# Side-chain swaps in a minibinder against a RelE/ParE family toxin

The target is a bacterial type II toxin-antitoxin system RelE/ParE family toxin.

Target sequence: MRYDVILRAKARDEAVEAARYIAEHASLEAALRWYEGFEDTVGALSTMPARFSLARENGAVAGCELRQVIFKSHRVIFTICARQVHILHIRHVARAVLEGGDLEL

Starting minibinder: MSKEEKKERFMKEAKELIEELKKKKGEKAKRLERWLELALLLAERGYDFEKYVKVFEKAKEVVKEN

Modelled complex:
């Protein structure tokens, strides 16, 4: 069974910001490789997305089950709705847990 | 040419190369297309677009291939 994976605008912006940070603090090549791996990680969610653990943010929004997958030092936070996987946030593992008002659904 | 004008030219050239790369087959062309798309996004956020010169030159080579 295959899901449509939707990278929402906020998550895309957060992923690009992560790549920008890597480009400035490591190298352009590191940023490009990271972003390539990020895209591969997101694409893999088209199959069996429920195999990944619930996110710590799970329960912050009623009726919305939040899951996560770890890619390098980042959490990819997503929800599954029907045959779609919605990528909601990309968040460095060291950052605090998002509260319901901070989630962009 | 001002910095802003150089950025606009970079963005235009990158978009043109992306469209040409989409017409090519092969993993190399797909990888360069993805890299240029990221380059556009980084440039919009103020990253120094002139650091992409090597990626631009490689993309131009691939576009010229049969």
């Amino acid at each position: 069974m295959r899901y449509d994976v939707i990278l929402r605008a906020k998550a895309r912006d957060e992923a690009v910001e992560a790549a920008r940070y890597i480009a400035e603090h490591a190298s352009l090549e590191a940023a490009l490789r990271w972003y390539e791996g990020f895209e591969d990680t997101v694409g893999a969610l088209s199959t069996m997305p429920a195999r990944f653990s619930l996110a710590r943010e799970n329960g912050a929004v009623a009726g919305c089950e939040l899951r996560q997958v770890i890619f390098k030092s980042h959490r990819v936070i997503f929800t599954i709705c029907a045959r779609q996987v919605h990528i909601l946030h990309i968040r460095h593992v060291a950052r605090a847990v998002l509260e319901g008002g901070d989630l962009e659904l | 040419m001002s910095k802003e004008e150089k950025k606009e030219r970079f963005m235009k050239e990158a978009k043109e190369l992306i469209e040409e790369l989409k017409k090519k087959k092969g993993e190399k062309a797909k990888r360069l297309e993805r890299w240029l798309e990221l380059a556009l996004l980084l440039a919009e956020r103020g990253y120094d677009f002139e650091k992409y010169v090597k990626v631009f030159e490689k993309a131009k080579e691939v576009v010229k291939e049969n």

All structures and binding effects here are computed estimates that experiments would have to confirm.

## Trial 1: L38H

The L38H swap was computed to be unfavorable. Leu38, in the binder's second helix, had rested against the target's Ala19 and Tyr35, and the histidine variant could not be placed reliably. A polar ring was probably a poor match for this nonpolar patch. The starting design remained the parent, the best design so far and the basis for the next trial.

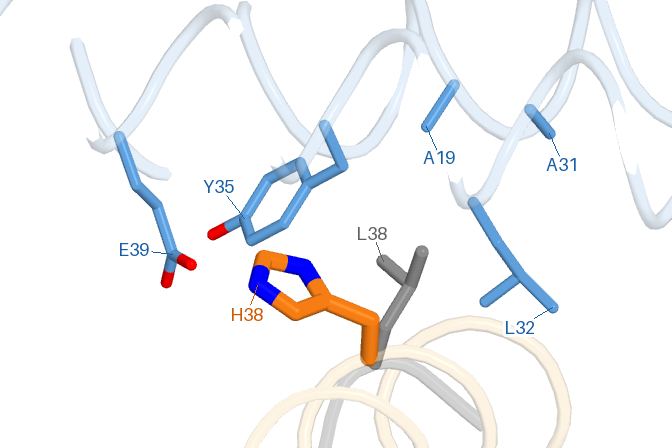
L38H overlaid on the parent's pose near target Ala19, Leu32 and Tyr35, with the old side chain gray, the new one orange and target residues blue. Each close-up shows one of several predicted models, with close polar atoms joined by dashes; the discussion ignores those that don't recur across predictions.

## Trial 2: L38Y+R45Q+Y47K

L38Y+R45Q+Y47K gave a predicted loss. Tyrosine added bulk beside target Ala19 and Tyr35, while glutamine removed the charge behind Arg45's salt bridge to target Asp13. Lysine replaced a loop tyrosine that only grazed target Glu24. The variant's position was uncertain, and the loss could not be assigned to any one swap.

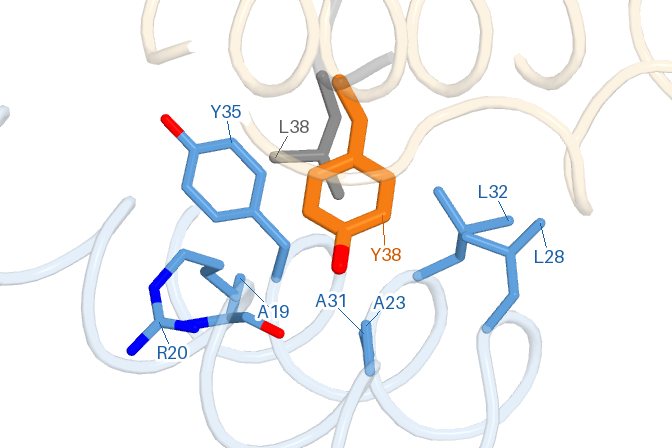
L38Y overlaid on the parent's pose, with target Ala19, Leu32 and Tyr35.

## Trial 3: A39G

The predicted effect of A39G was positive, and the variant became the parent. Neither alanine nor glycine at this second-helix position kept steady contact with the target, so direct contacts did not explain the gain.

Removing a methyl group may have let the binder settle differently. In the new model, Tyr47 lay against target Ala23, Glu24 and Leu28, and Arg45 paired with target Glu17 as well as Asp13.

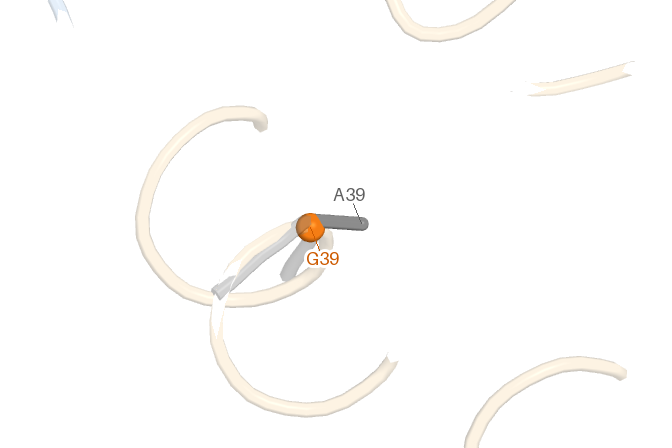
A39G, with no target residue near enough to be drawn.

## Trial 4: R31Y+R34Q+L38F

A large predicted loss followed R31Y+R34Q+L38F. In the parent, Arg31 formed a salt bridge with target Glu36, and Arg34 did so with target Glu39 and Asp40. Neutral replacements could not keep those pairings. Phenylalanine may also have crowded the space among target Ala19, Leu32 and Tyr35, though no trustworthy pose emerged to show it.

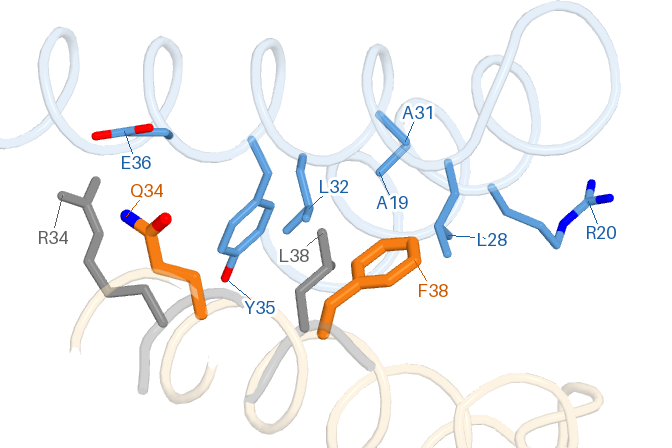
L38F and R34Q, with target residues including Ala19, Leu32, Tyr35 and Glu36.

## Trial 5: L42E+R45G+Y52N

L42E+R45G+Y52N was computed to be strongly unfavorable. Leu42 had lain against target Ala19 and Arg20, and Tyr52, in the binder's third helix, against target Leu28 and Leu32. Both became polar, while glycine erased the side chain linking position 45 to target Asp13 and Glu17. Giving up nonpolar contact and charge pairing together plausibly explained why no clear binding mode remained.

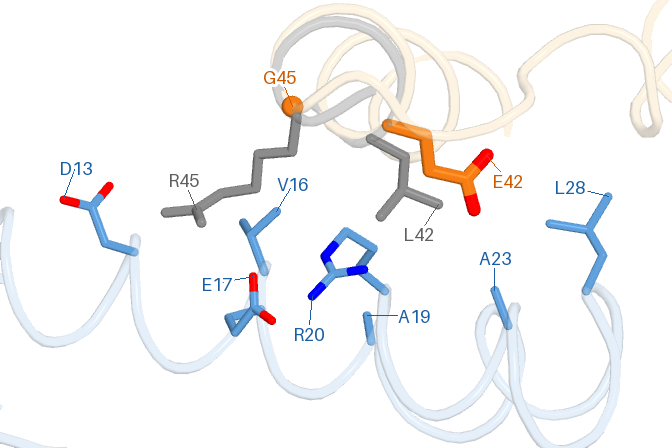
L42E and R45G on the parent's pose, near target Asp13, Glu17, Ala19 and Arg20.

## Trial 6: R31D+R45H+V55F

For R31D+R45H+V55F, the predicted effect was strongly negative. Aspartate put a negative charge where Arg31 had paired with target Glu36. Histidine, shorter than arginine and mostly neutral, was an unlikely partner for target Asp13 and Glu17. Val55 had only brushed target Leu32, and without a dependable pose, the effect of enlarging it stayed unknown.

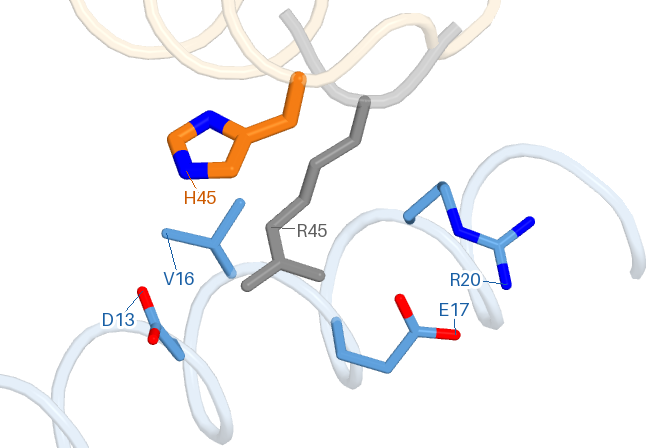
R45H on the parent's pose, facing target Asp13, Val16 and Glu17.

## Trial 7: L38G+R45V+Y47L

L38G+R45V+Y47L produced a large predicted loss. Glycine left no side chain facing target Tyr35 and may have loosened the helix, since it sat next to the binder's Gly39. Valine could not replace Arg45's salt bridges, and leucine lacked the broad ring that Tyr47 laid over target Ala23, Glu24 and Leu28. Any of these could have contributed to the variant's unresolved placement.

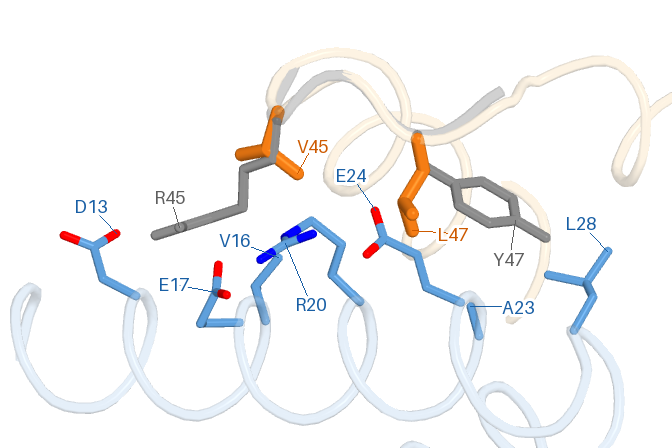
R45V and Y47L on the parent's pose, with target Asp13, Glu17, Ala23, Glu24 and Leu28.

## Trial 8: R31K+R34D+Y52N

The combination R31K+R34D+Y52N was computed to be unfavorable. Lysine preserved the charge at position 31, but aspartate reversed it at position 34, opposite the target's acidic Glu36, Glu39 and Asp40. Repulsion there was a likely cost. Asparagine also removed Tyr52's ring from target Leu28 and Leu32, and the modelled complex was too uncertain to separate these effects.

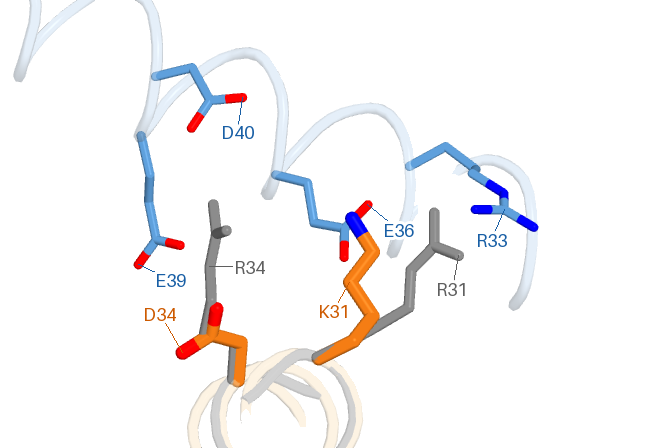
R34D and R31K on the parent's pose, beside target Arg33, Glu36, Glu39 and Asp40.

## Trial 9: K51V

On its own, K51V caused a large predicted loss. Lys51, in the third helix, had made only a glancing contact with target Leu28, too little to explain why the variant lost a well-defined pose. Valine branches close to the backbone and suits helices less well than lysine, so the cost may have arisen within the binder.

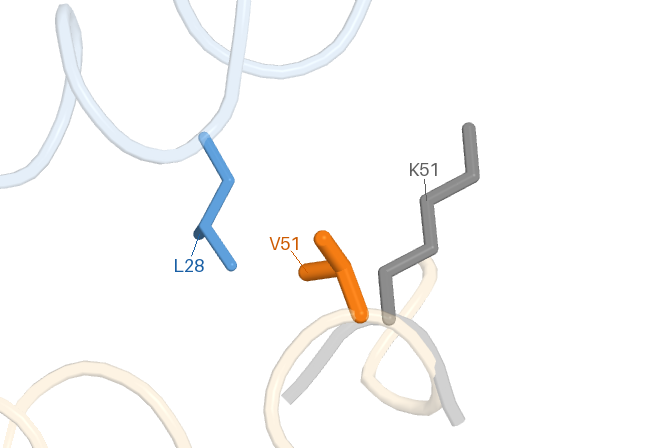
K51V on the parent's pose, near target Leu28.

## Trial 10: L41F

The predicted effect of L41F was negative. Leu41, in the second helix, had sat against target Val16, and the phenylalanine variant could not be positioned with confidence. Both side chains are hydrophobic, which suggested a problem of shape: a broad, rigid ring may not have fitted where leucine did.

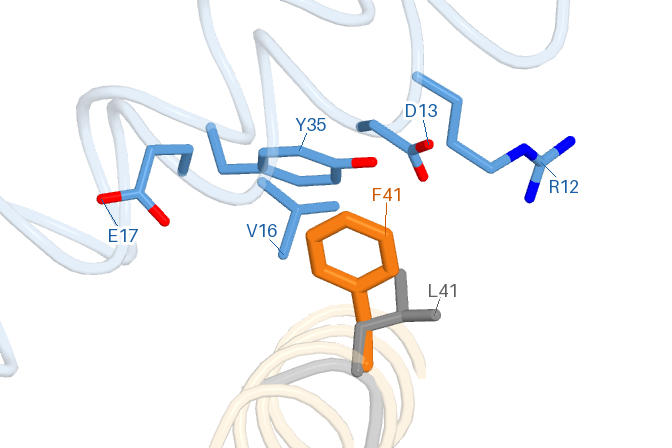
L41F on the parent's pose, with target Asp13, Val16 and Tyr35 among its neighbors.

## Trial 11: L36A+R45K+Y52A

L36A+R45K+Y52A came out as a predicted loss, again without a reliable pose. The binder's Leu36 had no lasting target contact, though it may have supported the fold. Lysine kept Arg45's charge but lacked its forked tip, which is well suited to engaging both target Asp13 and Glu17. Alanine at position 52 also offered much less surface to target Leu28, so lysine was not tested in isolation.

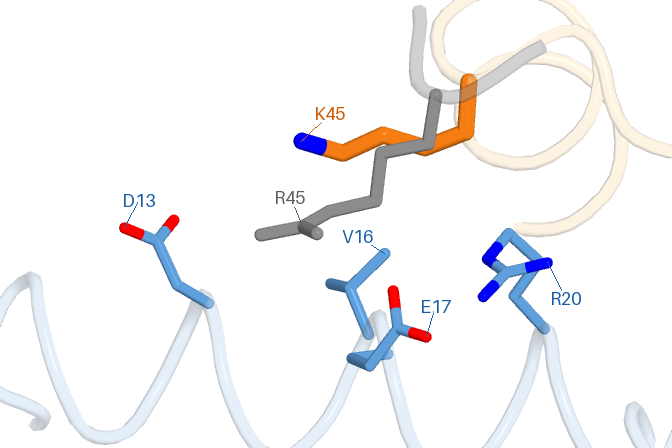
R45K on the parent's pose, opposite target Asp13, Val16 and Glu17.

## Trial 12: K15R+K28E+L38A

K15R+K28E+L38A was computed to be favorable, and all three swaps passed into the new parent. Binder positions 15 and 28, in the first and second helices, had no steady target contact before or after. Ala38 still touched target Tyr35 but no longer reached Ala19 or Leu32.

Elsewhere, the binder's Trp35 gained contact with target Glu29 and Arg33, and Leu41 with target Tyr35. Arg31 stopped lying against target Glu36 but kept its salt bridge. A smaller residue at position 38 may have let the helix seat differently, although the gain could only be credited to the three swaps together.

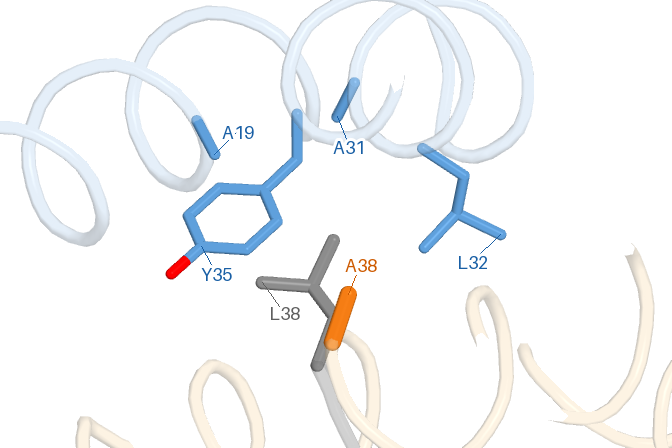
L38A, with target Ala19, Ala31, Leu32 and Tyr35.

## Trial 13: L42P+Y47L+Y52F

With L42P+Y47L+Y52F, the predicted effect was strongly negative. Proline cannot donate a backbone hydrogen bond and probably distorted the second helix where Leu42 had met target Ala19 and Arg20. The loop also lost Tyr47's ring, as in trial 7. Phenylalanine merely removed a hydroxyl from the residue facing target Leu28, but its effect could not be read from this poorly defined complex.

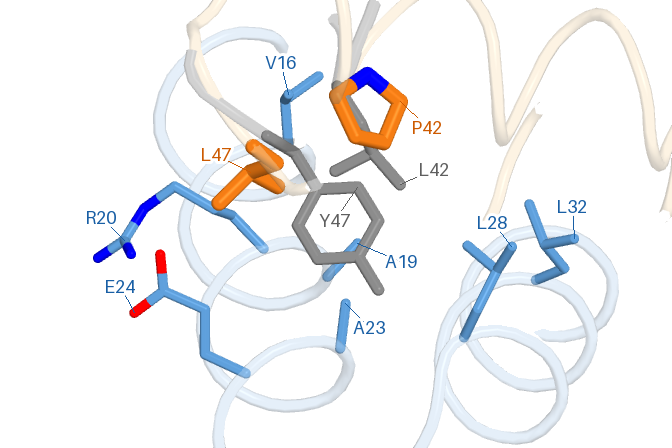
L42P and Y47L on the parent's pose, near target Ala19, Arg20, Ala23, Glu24 and Leu28.

## Trial 14: Y52L

Y52L brought a large predicted gain and was carried forward in the new parent. Tyrosine and leucine both contacted target Leu28, so no new partner accounted for the difference. A compact, wholly nonpolar side chain may simply have fitted that leucine better. The earlier losses involving asparagine, alanine and phenylalanine here all included other swaps, making this the only clean comparison at position 52.

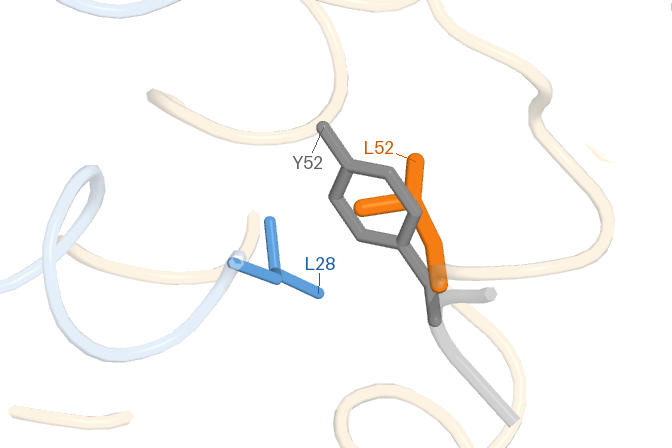
Y52L beside target Leu28.

## Trial 15: R31Y+L41I+L42A

R31Y+L41I+L42A was computed to be strongly unfavorable. Tyrosine relieved Arg31's closeness to the like-charged target Arg33 but sacrificed its salt bridge to Glu36. Isoleucine changed the shape presented to target Val16 and Tyr35, and alanine shortened the side chain reaching target Ala19 and Arg20. With no credible pose, the share of each was unclear.

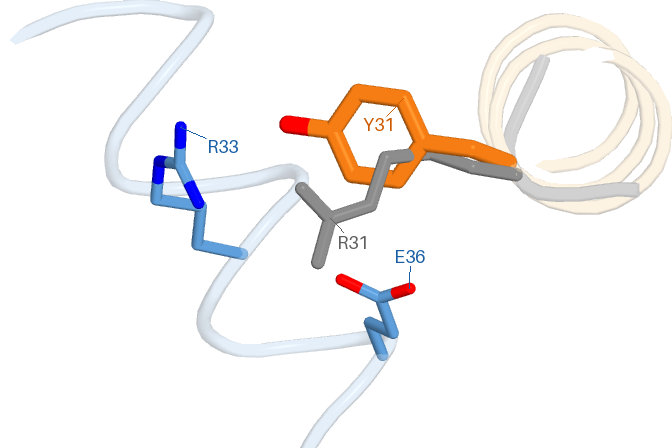
R31Y on the parent's pose, near target Arg33 and Glu36.

## Trial 16: A38L+R45N+K51V

The outcome of A38L+R45N+K51V was a large predicted loss, and the binder's placement became uncertain. Leucine restored bulk opposite target Tyr35, and asparagine removed the charge that paired with target Asp13 and Glu17. K51V had already been costly alone in an earlier parent, so this trial could not show whether alanine beat leucine at position 38.

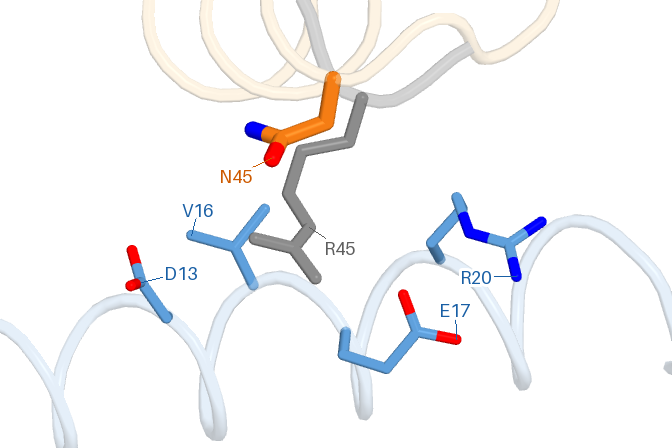
R45N on the parent's pose, with target Asp13, Val16 and Glu17.

## Trial 17: E65N

E65N was computed to be about neutral, and the parent was kept. Neither glutamate nor asparagine, near the binder's C-terminus in the third helix, held any steady contact with the target. The charge there appeared to matter little.

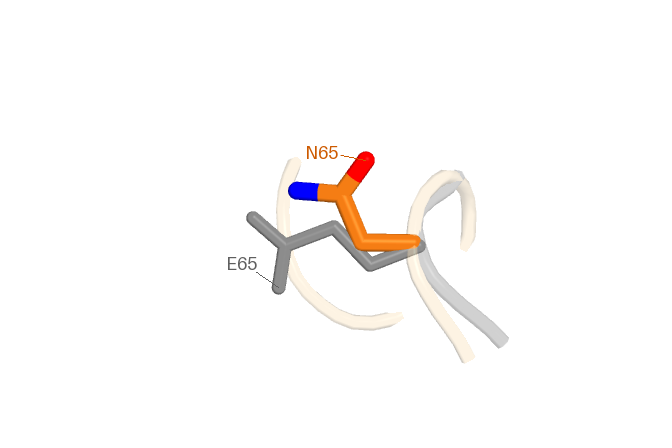
E65N, with no target residue within drawing range.

## Trial 18: L41M

For L41M, the predicted effect was negligible, so leucine stayed. Methionine kept the same contacts with target Val16 and Tyr35. Its flexible, nonpolar chain probably adapted to a space that phenylalanine's rigid ring had seemed to suit poorly in an earlier parent.

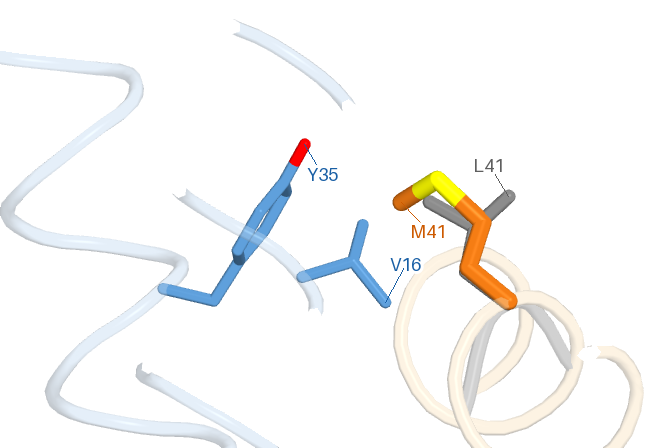
L41M beside target Val16 and Tyr35.

## The final design

The best design overall came from trial 14 and carried K15R+K28E+L38A+A39G+Y52L. It showed a large predicted gain over the start, with a confidently modelled interface.

Final sequence: MSKEEKKERFMKEARELIEELKKKKGEEAKRLERWLEAGLLLAERGYDFEKLVKVFEKAKEVVKEN

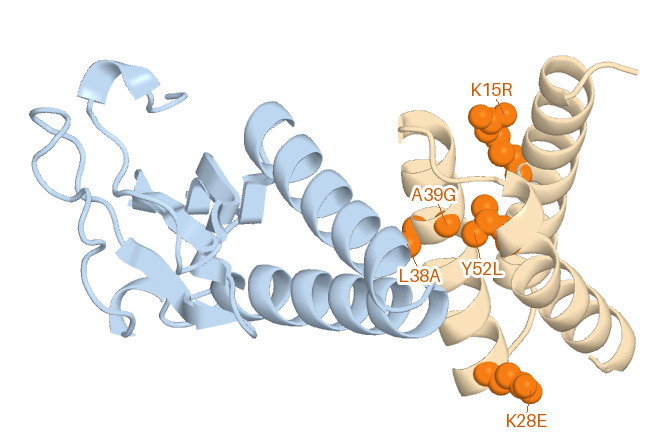
The final complex, with the target pale blue, the binder pale orange and side chains that differ from the start as orange spheres.

## What this target wants from a binder

The predictions favored a binder helix with positive charges flanking a nonpolar middle, laid against the target's helices. On one side, Arg45 paired with target Asp13 and Glu17. On the other, Arg31 paired with target Glu36, and Arg34 with Glu36, Glu39 and Asp40. Every variant that replaced one of these arginines was a predicted loss, though each also carried other swaps.

In the middle, the models favored leucine or methionine at position 41, against target Val16 and Tyr35. They retained Leu42 against target Ala19 and Arg20, and the never-varied Trp35 against target Glu29, Leu32 and Arg33. Position 38 accepted alanine or leucine, with alanine in the best design, and glycine was favored at position 39 despite making no steady contact. Around target Leu28, the preferred arrangement was Tyr47 in the loop and leucine at position 52.

The predictions argued against rings at positions 38 and 41 and against valine at position 51. With less certainty, because the swaps came in groups, they also discouraged acidic residues opposite the target's acidic patches, proline in the contact helix, and small or polar residues at positions 42 and 52.